Client: The target is the Spo0E family sporulation regulatory protein-aspartic acid phosphatase from Anaerobacillus.

Target sequence: MHRDLKNKKMLEEIETARKKMIQLAYENPLNSKEVVDASTKLDKLLNVYNNIDISKKAKTLVHS

Starting antibody Fv: VH: QITLKESGPTLVKPTQTLTLTCTFSGFSLDAGFVAVSWIRQPPGKALEWLASIWGEDLEFNNPSLKSRLTVTKDTSKNQVVLTMTNMDPVDTATYYCARLLLLDTLTLVMDVWGQGTLVTVSS VL: DIQMTQSPSSLSTSVGDRVTITCRASQGISNNLAWYQQKPGKAPKLLIYAASTLQSGVASRFSGSGSGTDFTFTISSLQPEDVATYFCQQYTNIRTTFGQGTKLEIK

In silico complex, binder last:
């Protein structure tokens, strides 16, 4: 129960971070502080997610 | 196999609205780092980016054409629709849709393109 | 927005020759540059991205170099199937722009 709810919330955070990074890339260069910081935040979220349940994450990522 | 195909009218009169549909297969816009882009090429001239749509609703347009362009997605049919208002003979071009990828290295590439469709704007 | 100036606009050369095409950006774009091949009546094909990285399935005779504002595309030994228009794309942000292209022909 707690693990499944945490995974769902984490996937929502990943999607929010991805959207923010793409929005920033419209106005800012890809190598700008704004875009790089957003990409770094996204990378950290993906690394945490991938370390929680690798077999579940692999299936989820294939579907997304 | 990833494919995209443009469809719509090939002849449009000045002041009319152009509607083009990109039908794609082999990928989903739900993947988050994938977009469909519209690009045009007037005869003998450079390619010009028109618009991109990311995911369900994140649309970006070329600022020089912003007031004339709308891009929408038909979520049930793997289709993206470009609408361009107030067509003029200078808008005569081959119109392409392409898959735009944002790679992990922050690289934006158009890795698969449709065949393109020539749209002529003439009286 | 960033303008891409490509040269030459056309080039006629012989099978086996080394071909060099350049793109210059109106401002620094780091390595955010791609090269495309477009054969007559066909859709563009991505050859190179990140200035020098070959796309999967692209022949090793194609290469790219440069960073900042000056970029070079090279075909080490021209083959008959390389007749096409070649163009660059800058993608420093989502508002991408393209060079006008170089039409490559064989004498």
């Amino acid at each position: 129960m707690h693990r499944d709810l945490k995974n769902k919330k984490m996937l929502e955070e990943i999607e929010t971070a991805r959207k923010k990074m793409i929005q920033l890339a419209y106005e800012n260069p890809l190598n700008s502080k704004e875009v790089v910081d957003a990409s770094t935040k996204l990378d950290k979220l993906l690394n945490v997610y991938n370390n929680i349940d690798i077999s579940k994450k692999a299936k989820t990522l294939v579907h997304s | 196999q990833i494919t995209l195909k443009e469809s719509g009218p090939t002849l449009v009169k000045p002041t009319q609205t152009l509607t083009l549909t990109c039908t794609f297969s082999g990928f989903s816009l739900d993947a988050g780092f994938v977009a469909v882009s519209w690009i045009r090429q007037p005869p003998g001239k450079a390619l010009e980016w028109l618009a991109s749509i990311w995911g369900e609703d994140l649309e970006f347009n070329n600022p020089s054409l912003k007031s004339r362009l709308t891009v929408t997605k038909d979520t049930s049919k793997n289709q993206v629709v470009l609408t361009m208002t107030n067509m003029d003979p200078v808008d005569t071009a081959t119109y392409y849709c392409a898959r735009l990828l944002l790679l992990d290295t922050l690289t934006l590439v158009m890795d698969v393109w449709g065949q393109g469709t020539l749209v002529t704007v003439s009286s | 927005d960033i303008q891409m100036t490509q040269s030459p606009s056309s080039l006629s050369t012989s099978v086996g020759d080394r071909v060099t095409i350049t793109c210059r950006a109106s401002q620094g774009i780091s390595n955010n540059l791609a090269w495309y091949q477009q054969k007559p009546g066909k859709a563009p094909k991505l050859l190179i991205y990140a200035a020098s990285t070959l796309q999967s399935g692209v022949a090793s005779r194609f290469s790219g170099s440069g960073s900042g504002t000056d970029f070079t595309f090279t075909i080490s030994s021209l083959q008959p199937e390389d007749v096409a228009t070649y163009f660059c794309q800058q993608y420093t942000n989502i508002r991408t722009t393209f060079g006008q292209g170089t039409k490559l022909e064989i004498k």

Consultant: Every structure and binding outcome here comes from computed models of the complex, not from measurement.

Client: Numbering sequentially along the heavy (H:) and light (L:) chains, the first mutant swaps H:phenylalanine 33 to glutamine and L:asparagine 93 to phenylalanine. H:Phe33 rests against target Arg18, Met21 and Leu42, while L:Asn93 skims target Ala25 through Leu30. Is binding tightened or loosened?

Consultant: Loosened, by the look of the prediction. No reliable pose emerges. Glutamine may suit that largely hydrophobic patch poorly, but either swap could be responsible.

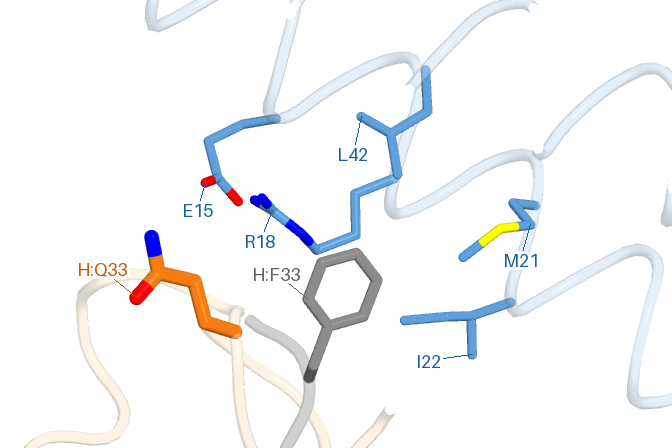
H:phenylalanine 33 to glutamine, with the old side chain gray, the new one orange, and target residues including Arg18, Met21 and Leu42 blue. Each close-up shows one of several predicted models, with close polar atoms joined by dashes; the text counts only contacts that most of the models share.

Client: How would you classify H:aspartate 30 to glutamate with H:leucine 58 to tyrosine? H:Asp30 has no stable contact; H:Leu58 touches target Lys19, Ile22 and Gln23.

Consultant: Predicted to be affinity-reducing, so the starting design stays. Tyrosine might crowd the target helix, though the placement is too uncertain to tell.

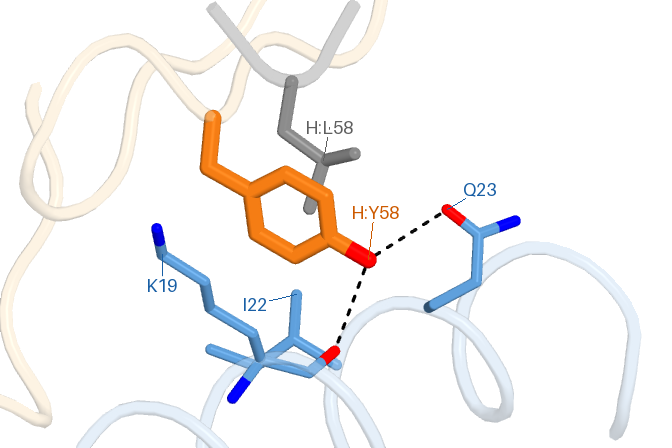
H:leucine 58 to tyrosine, beside target Lys19, Ile22 and Gln23.

Client: Take H:phenylalanine 33 to leucine with L:threonine 92 to arginine. The phenylalanine meets target Arg18, Met21 and Leu42; the threonine touches target Pro29 and shares a backbone hydrogen bond with Leu30. Is the binder likely stickier?

Consultant: Yes, predicted stickier, making this the best design so far. Those contacts persist, and H:Leu33 in CDR-H1 adds target Ile22. Leucine may fit the patch better, but its effect cannot be separated from the arginine's.

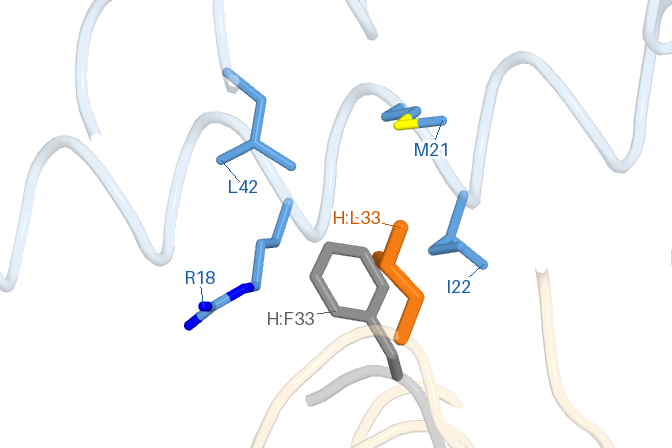
H:phenylalanine 33 to leucine, among target Arg18, Met21, Ile22 and Leu42.

Client: Building on that, do H:glycine 32 to glutamate and L:arginine 95 to lysine tighten or loosen binding? H:Gly32 grazes target Arg18; L:Arg95 lies against target Tyr26 and hydrogen-bonds to its backbone.

Consultant: Seemingly neither in the model, so both are dropped. H:Glu32 makes a backbone hydrogen bond to target Arg18 and touches Leu46, while L:Lys95 keeps the packing but loses the bond. Gain and loss may cancel.

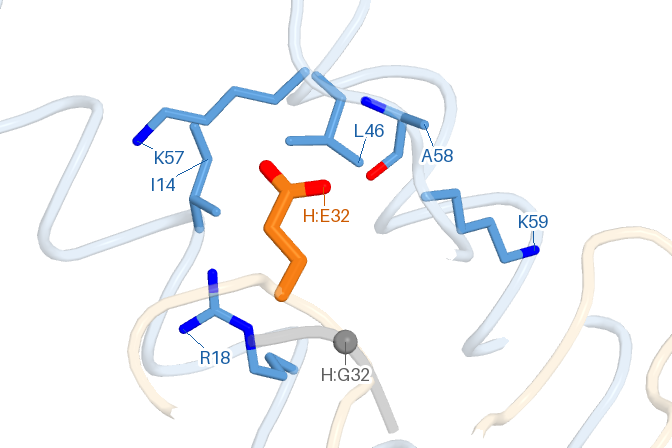
H:glycine 32 to glutamate, near target Ile14, Arg18 and Leu46.

Client: How does H:aspartate 30 to serine classify, given that the aspartate has no steady partner?

Consultant: Neutral in the prediction, and not kept. Serine finds no partner either, which probably explains it, although L:Ile94 loses contact with target Ile22.

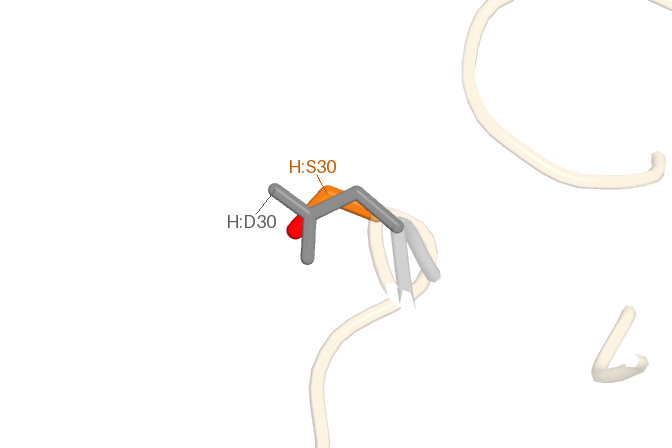
H:aspartate 30 to serine, with no target residue close enough to draw.

Client: Would H:tryptophan 54 to valine with L:isoleucine 94 to tyrosine make it stickier? Both old residues touch target Ile22; L:Ile94 also meets target Ala25 and Tyr26, bonding backbone to backbone with Ala25.

Consultant: No, it is expected to be far less sticky, with no dependable pose. Shrinking one side chain and enlarging the other may spoil the fit around target Ile22.

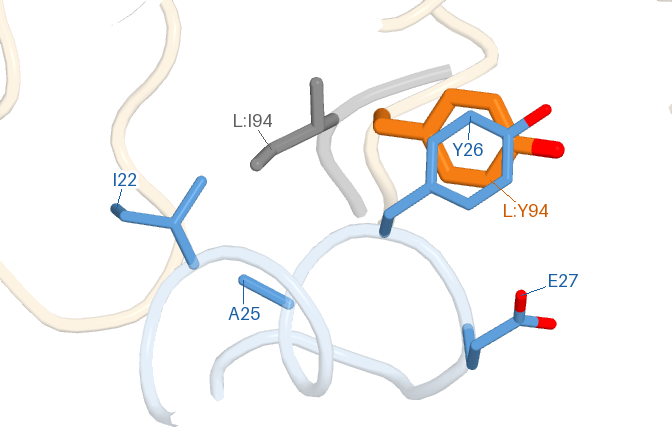
L:isoleucine 94 to tyrosine, overlaid on the earlier pose beside target Ile22, Ala25 and Tyr26.

Client: H:aspartate 104 to proline changes a CDR-H3 residue with no lasting target contact. Tightened or loosened?

Consultant: Tightened, according to the model, and it joins the best design so far. Proline makes no lasting contact either, so contacts don't explain this. It might stiffen the loop or remove an unhelpful charge.

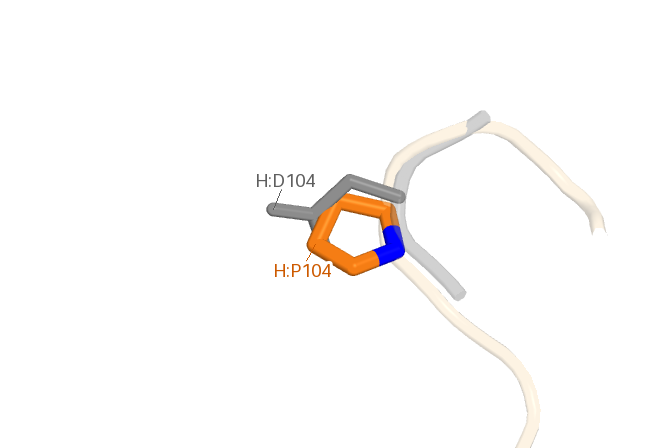
H:aspartate 104 to proline, with no target residue within drawing range.

Client: Classify L:asparagine 93 to tryptophan. The asparagine only brushes target Ala25 through Leu30.

Consultant: Affinity-reducing, as computed. Tryptophan settles against target Glu27, Asn28 and Pro29, but L:Ile94 loses its contact with target Ile22 and bond to Ala25, and L:Arg95 its bond to target Tyr26. The large ring probably displaces its CDR-L3 neighbors.

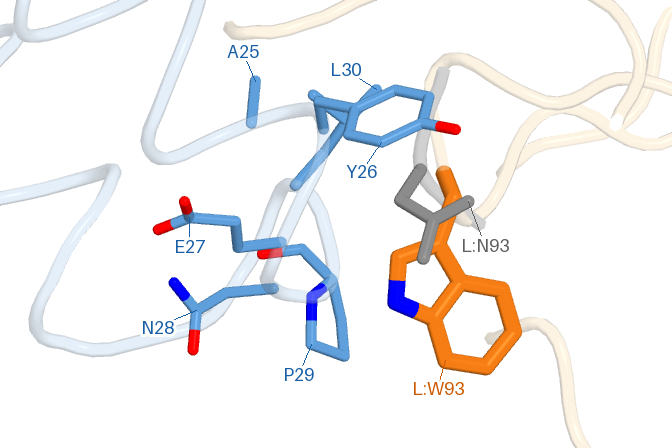
L:asparagine 93 to tryptophan, along target Ala25 through Leu30.

Client: Is it stickier with H:leucine 58 to serine and L:arginine 95 to threonine? The leucine covers target Lys19, Ile22 and Gln23; the arginine touches and hydrogen-bonds to target Tyr26.

Consultant: No, predicted unchanged, so neither stays. H:Ser58 hardly reaches the helix, L:Thr95 keeps only the packing, and H:Asp57 loses its salt bridge to target Lys19. Perhaps compensating, H:Glu56 meets that lysine and L:Asn93 bonds to target Tyr26's backbone.

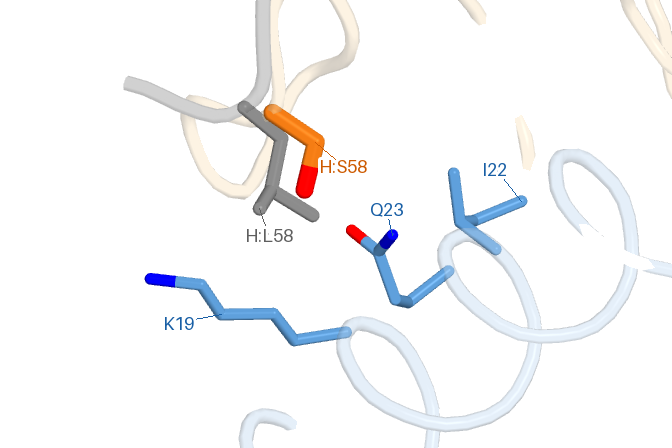
H:leucine 58 to serine, near target Lys19, Ile22 and Gln23.

Client: What about H:glycine 32 to aspartate with H:leucine 58 to isoleucine? The glycine grazes target Arg18, and the leucine covers those same three helix residues. Tighter or looser?

Consultant: Far looser, the prediction suggests. H:Asp32 forms a salt bridge with target Lys59, while H:Ile58 loses target Gln23. Isoleucine may fit poorly, or the bridge may favor a poorer arrangement; neither swap is isolated.

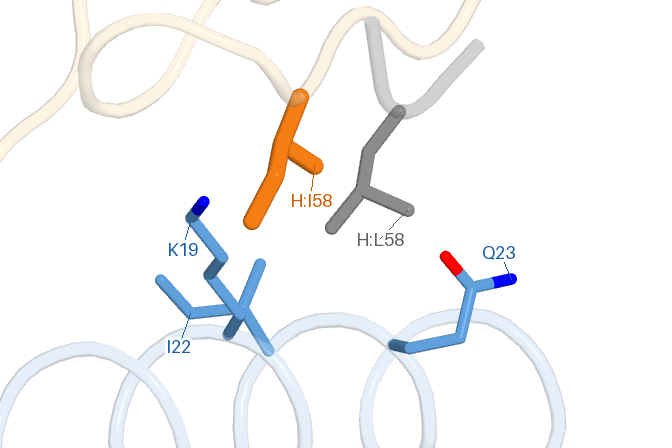
H:leucine 58 to isoleucine, against target Lys19, Ile22 and Gln23.

Client: Where does H:leucine 106 to valine fall? In the best design so far, the leucine lies on target Val35, Val36 and Ser39.

Consultant: Strongly affinity-reducing in the model. Valine holds no steady contact; one carbon shorter, it probably cannot reach that helix.

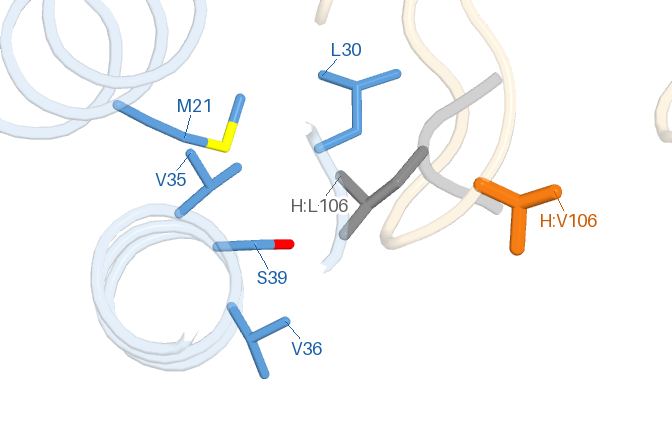
H:leucine 106 to valine, near target Val35, Val36 and Ser39.

Client: Is L:arginine 92 to tryptophan likely stickier? The arginine touches target Pro29 and bonds through its backbone to Leu30.

Consultant: No, predicted less sticky. Tryptophan keeps both interactions and adds target Asn31, while H:Asp30 gains a backbone bond to target Arg18. However, H:Leu106 trades target Ser39 for Leu30, H:Leu108 loses target Leu30, and L:Ile94 loses target Ile22. Those losses may outweigh the gains.

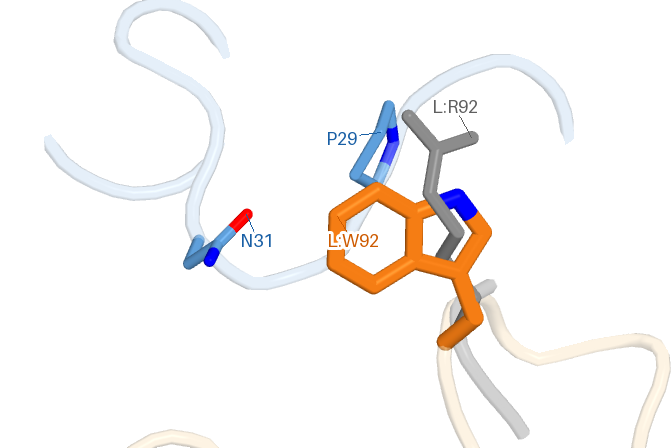
L:arginine 92 to tryptophan, beside target Pro29 and Asn31.

Client: With H:glycine 32 to glutamate and H:leucine 108 to lysine, is binding tightened or loosened? The glycine skims target Arg18; the leucine rests on target Leu30.

Consultant: Greatly loosened, by the look of the model, with no trustworthy pose. The glutamate is tolerated in its earlier pairing, so suspicion falls on putting a charged lysine at a hydrophobic contact.

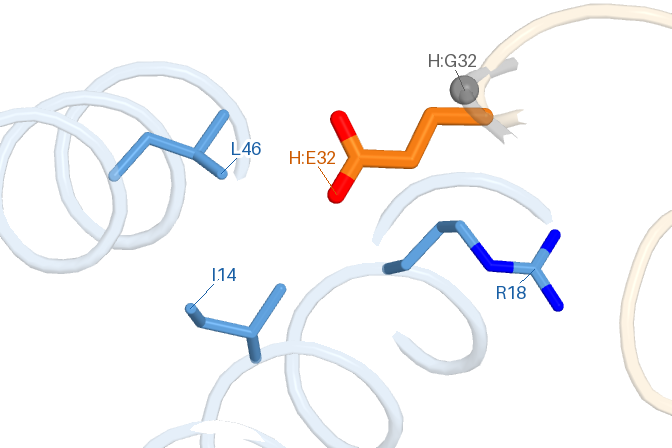
H:glycine 32 to glutamate, overlaid on the earlier pose near target Ile14, Arg18 and Leu46.

Client: Classify H:leucine 33 to isoleucine. The leucine nestles among target Arg18, Met21, Ile22 and Leu42.

Consultant: Predicted to be sharply affinity-reducing. Isoleucine leaves all four for target Val62, while H:Leu106 picks up target Leu30. Branching next to the backbone probably fits this patch badly.

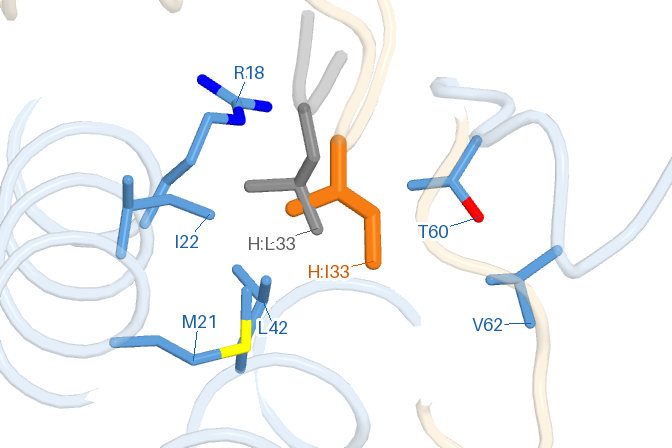
H:leucine 33 to isoleucine, with target Met21, Ile22, Leu42 and Val62.

Client: Would H:leucine 33 to tyrosine, at those same four contacts, be stickier?

Consultant: No, far less sticky as modelled. Tyrosine keeps target Met21 and Leu42 and hydrogen-bonds to Ser39's backbone, but loses Arg18 and Ile22. Accommodating its hydroxyl may pull the ring out of place.

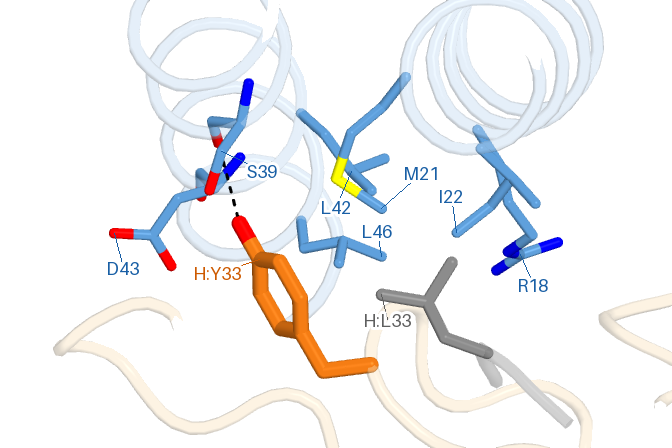
H:leucine 33 to tyrosine, among target Met21, Ser39 and Leu42.

Client: Consider H:leucine 101 to methionine with H:leucine 102 to phenylalanine. The first lacks a stable contact; the second touches target Met21. Tightened or loosened?

Consultant: Seemingly neither in the prediction, so both leucines stay. H:Met101 remains unengaged, while H:Phe102 adds target Ala25 and Leu30. There appears to be room for a ring, without clear benefit.

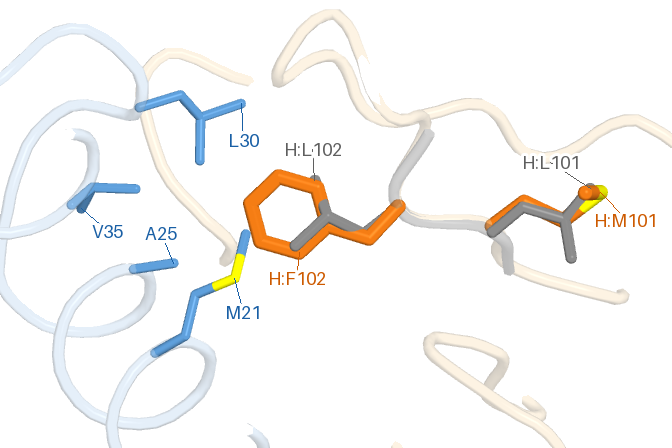
H:leucine 102 to phenylalanine and H:leucine 101 to methionine, near target Met21, Ala25 and Leu30.

Client: How would you class H:phenylalanine 60 to serine? The ring spans target Ile22, Gln23 and Tyr26.

Consultant: Computed as neutral, and not adopted. Serine retains only target Tyr26. H:Asp57 loses its salt bridge, and H:Leu106 leaves target Ser39 and replaces H:Leu108 on target Leu30. The contacts don't explain why this costs so little.

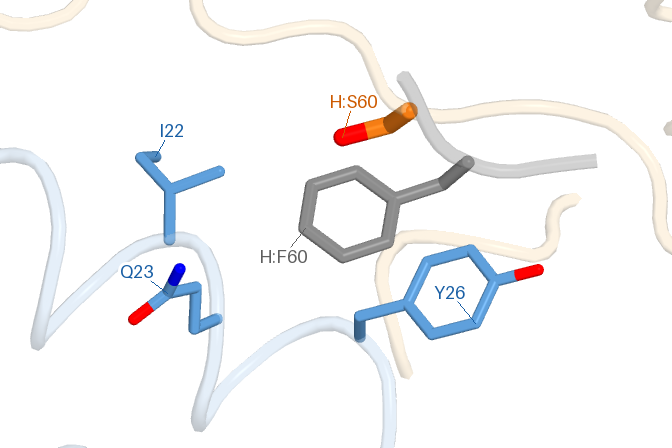
H:phenylalanine 60 to serine, beside target Ile22, Gln23 and Tyr26.

Client: Are H:glutamate 59 to valine and L:tyrosine 91 to phenylalanine likely to make it stickier? The glutamate has no steady partner, and the tyrosine just brushes target Leu30.

Consultant: Yes, predicted stickier, and both are kept. Neither position changes its contacts, so the cause is unclear. Removing a charge or a hydroxyl might help the loops settle.

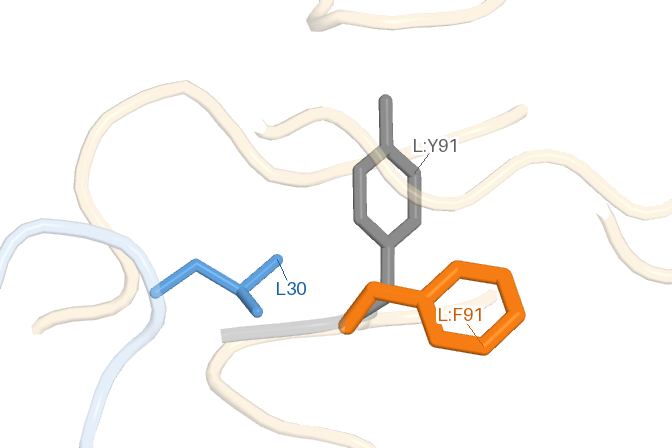
L:tyrosine 91 to phenylalanine, near target Leu30.

Client: Which design is best overall?

Consultant: The one carrying H:Leu33, H:Val59, H:Pro104, L:Phe91 and L:Arg92. Its predicted binding is far better than the starting design's, with moderate confidence in the interface.

Its sequence: VH: QITLKESGPTLVKPTQTLTLTCTFSGFSLDAGLVAVSWIRQPPGKALEWLASIWGEDLVFNNPSLKSRLTVTKDTSKNQVVLTMTNMDPVDTATYYCARLLLLPTLTLVMDVWGQGTLVTVSS VL: DIQMTQSPSSLSTSVGDRVTITCRASQGISNNLAWYQQKPGKAPKLLIYAASTLQSGVASRFSGSGSGTDFTFTISSLQPEDVATYFCQQFRNIRTTFGQGTKLEIK

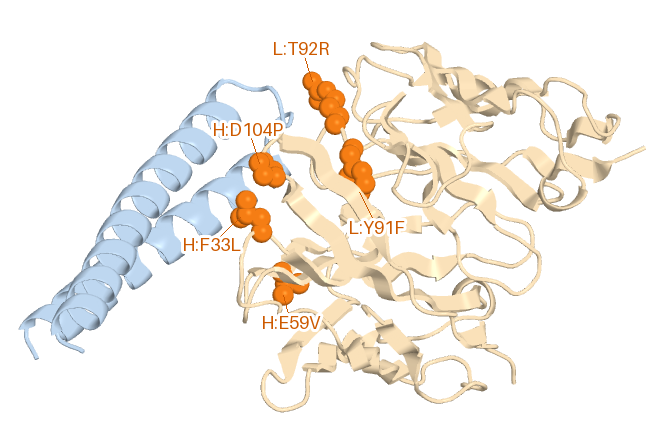
The whole final complex, with the target pale blue, the binder pale orange, and side chains that differ from the start as orange spheres.

Client: What does this target want from a binder?

Consultant: The predictions favor closely fitted hydrophobic side chains on its helices: H:Leu33 among target Arg18, Met21, Ile22 and Leu42, H:Trp54 and L:Ile94 on target Ile22, and H:Leu106 reaching target Val35 and Val36. H:Leu108 covers Leu30 in the target's loop. L:Arg92, L:Ile94 and L:Arg95 hydrogen-bond to the target's backbone, and H:Asp57 pairs with target Lys19, though the last two interactions can be lost in neutral mutants.

They also favor H:Pro104 and the pairing of H:Val59 with L:Phe91, despite little direct contact, while H:Phe60 and H:Leu102 look more forgiving. They argue against isoleucine or tyrosine replacing H:Leu33, shortening H:Leu106, tryptophan replacing L:Arg92 or L:Asn93, and probably a charge replacing H:Leu108.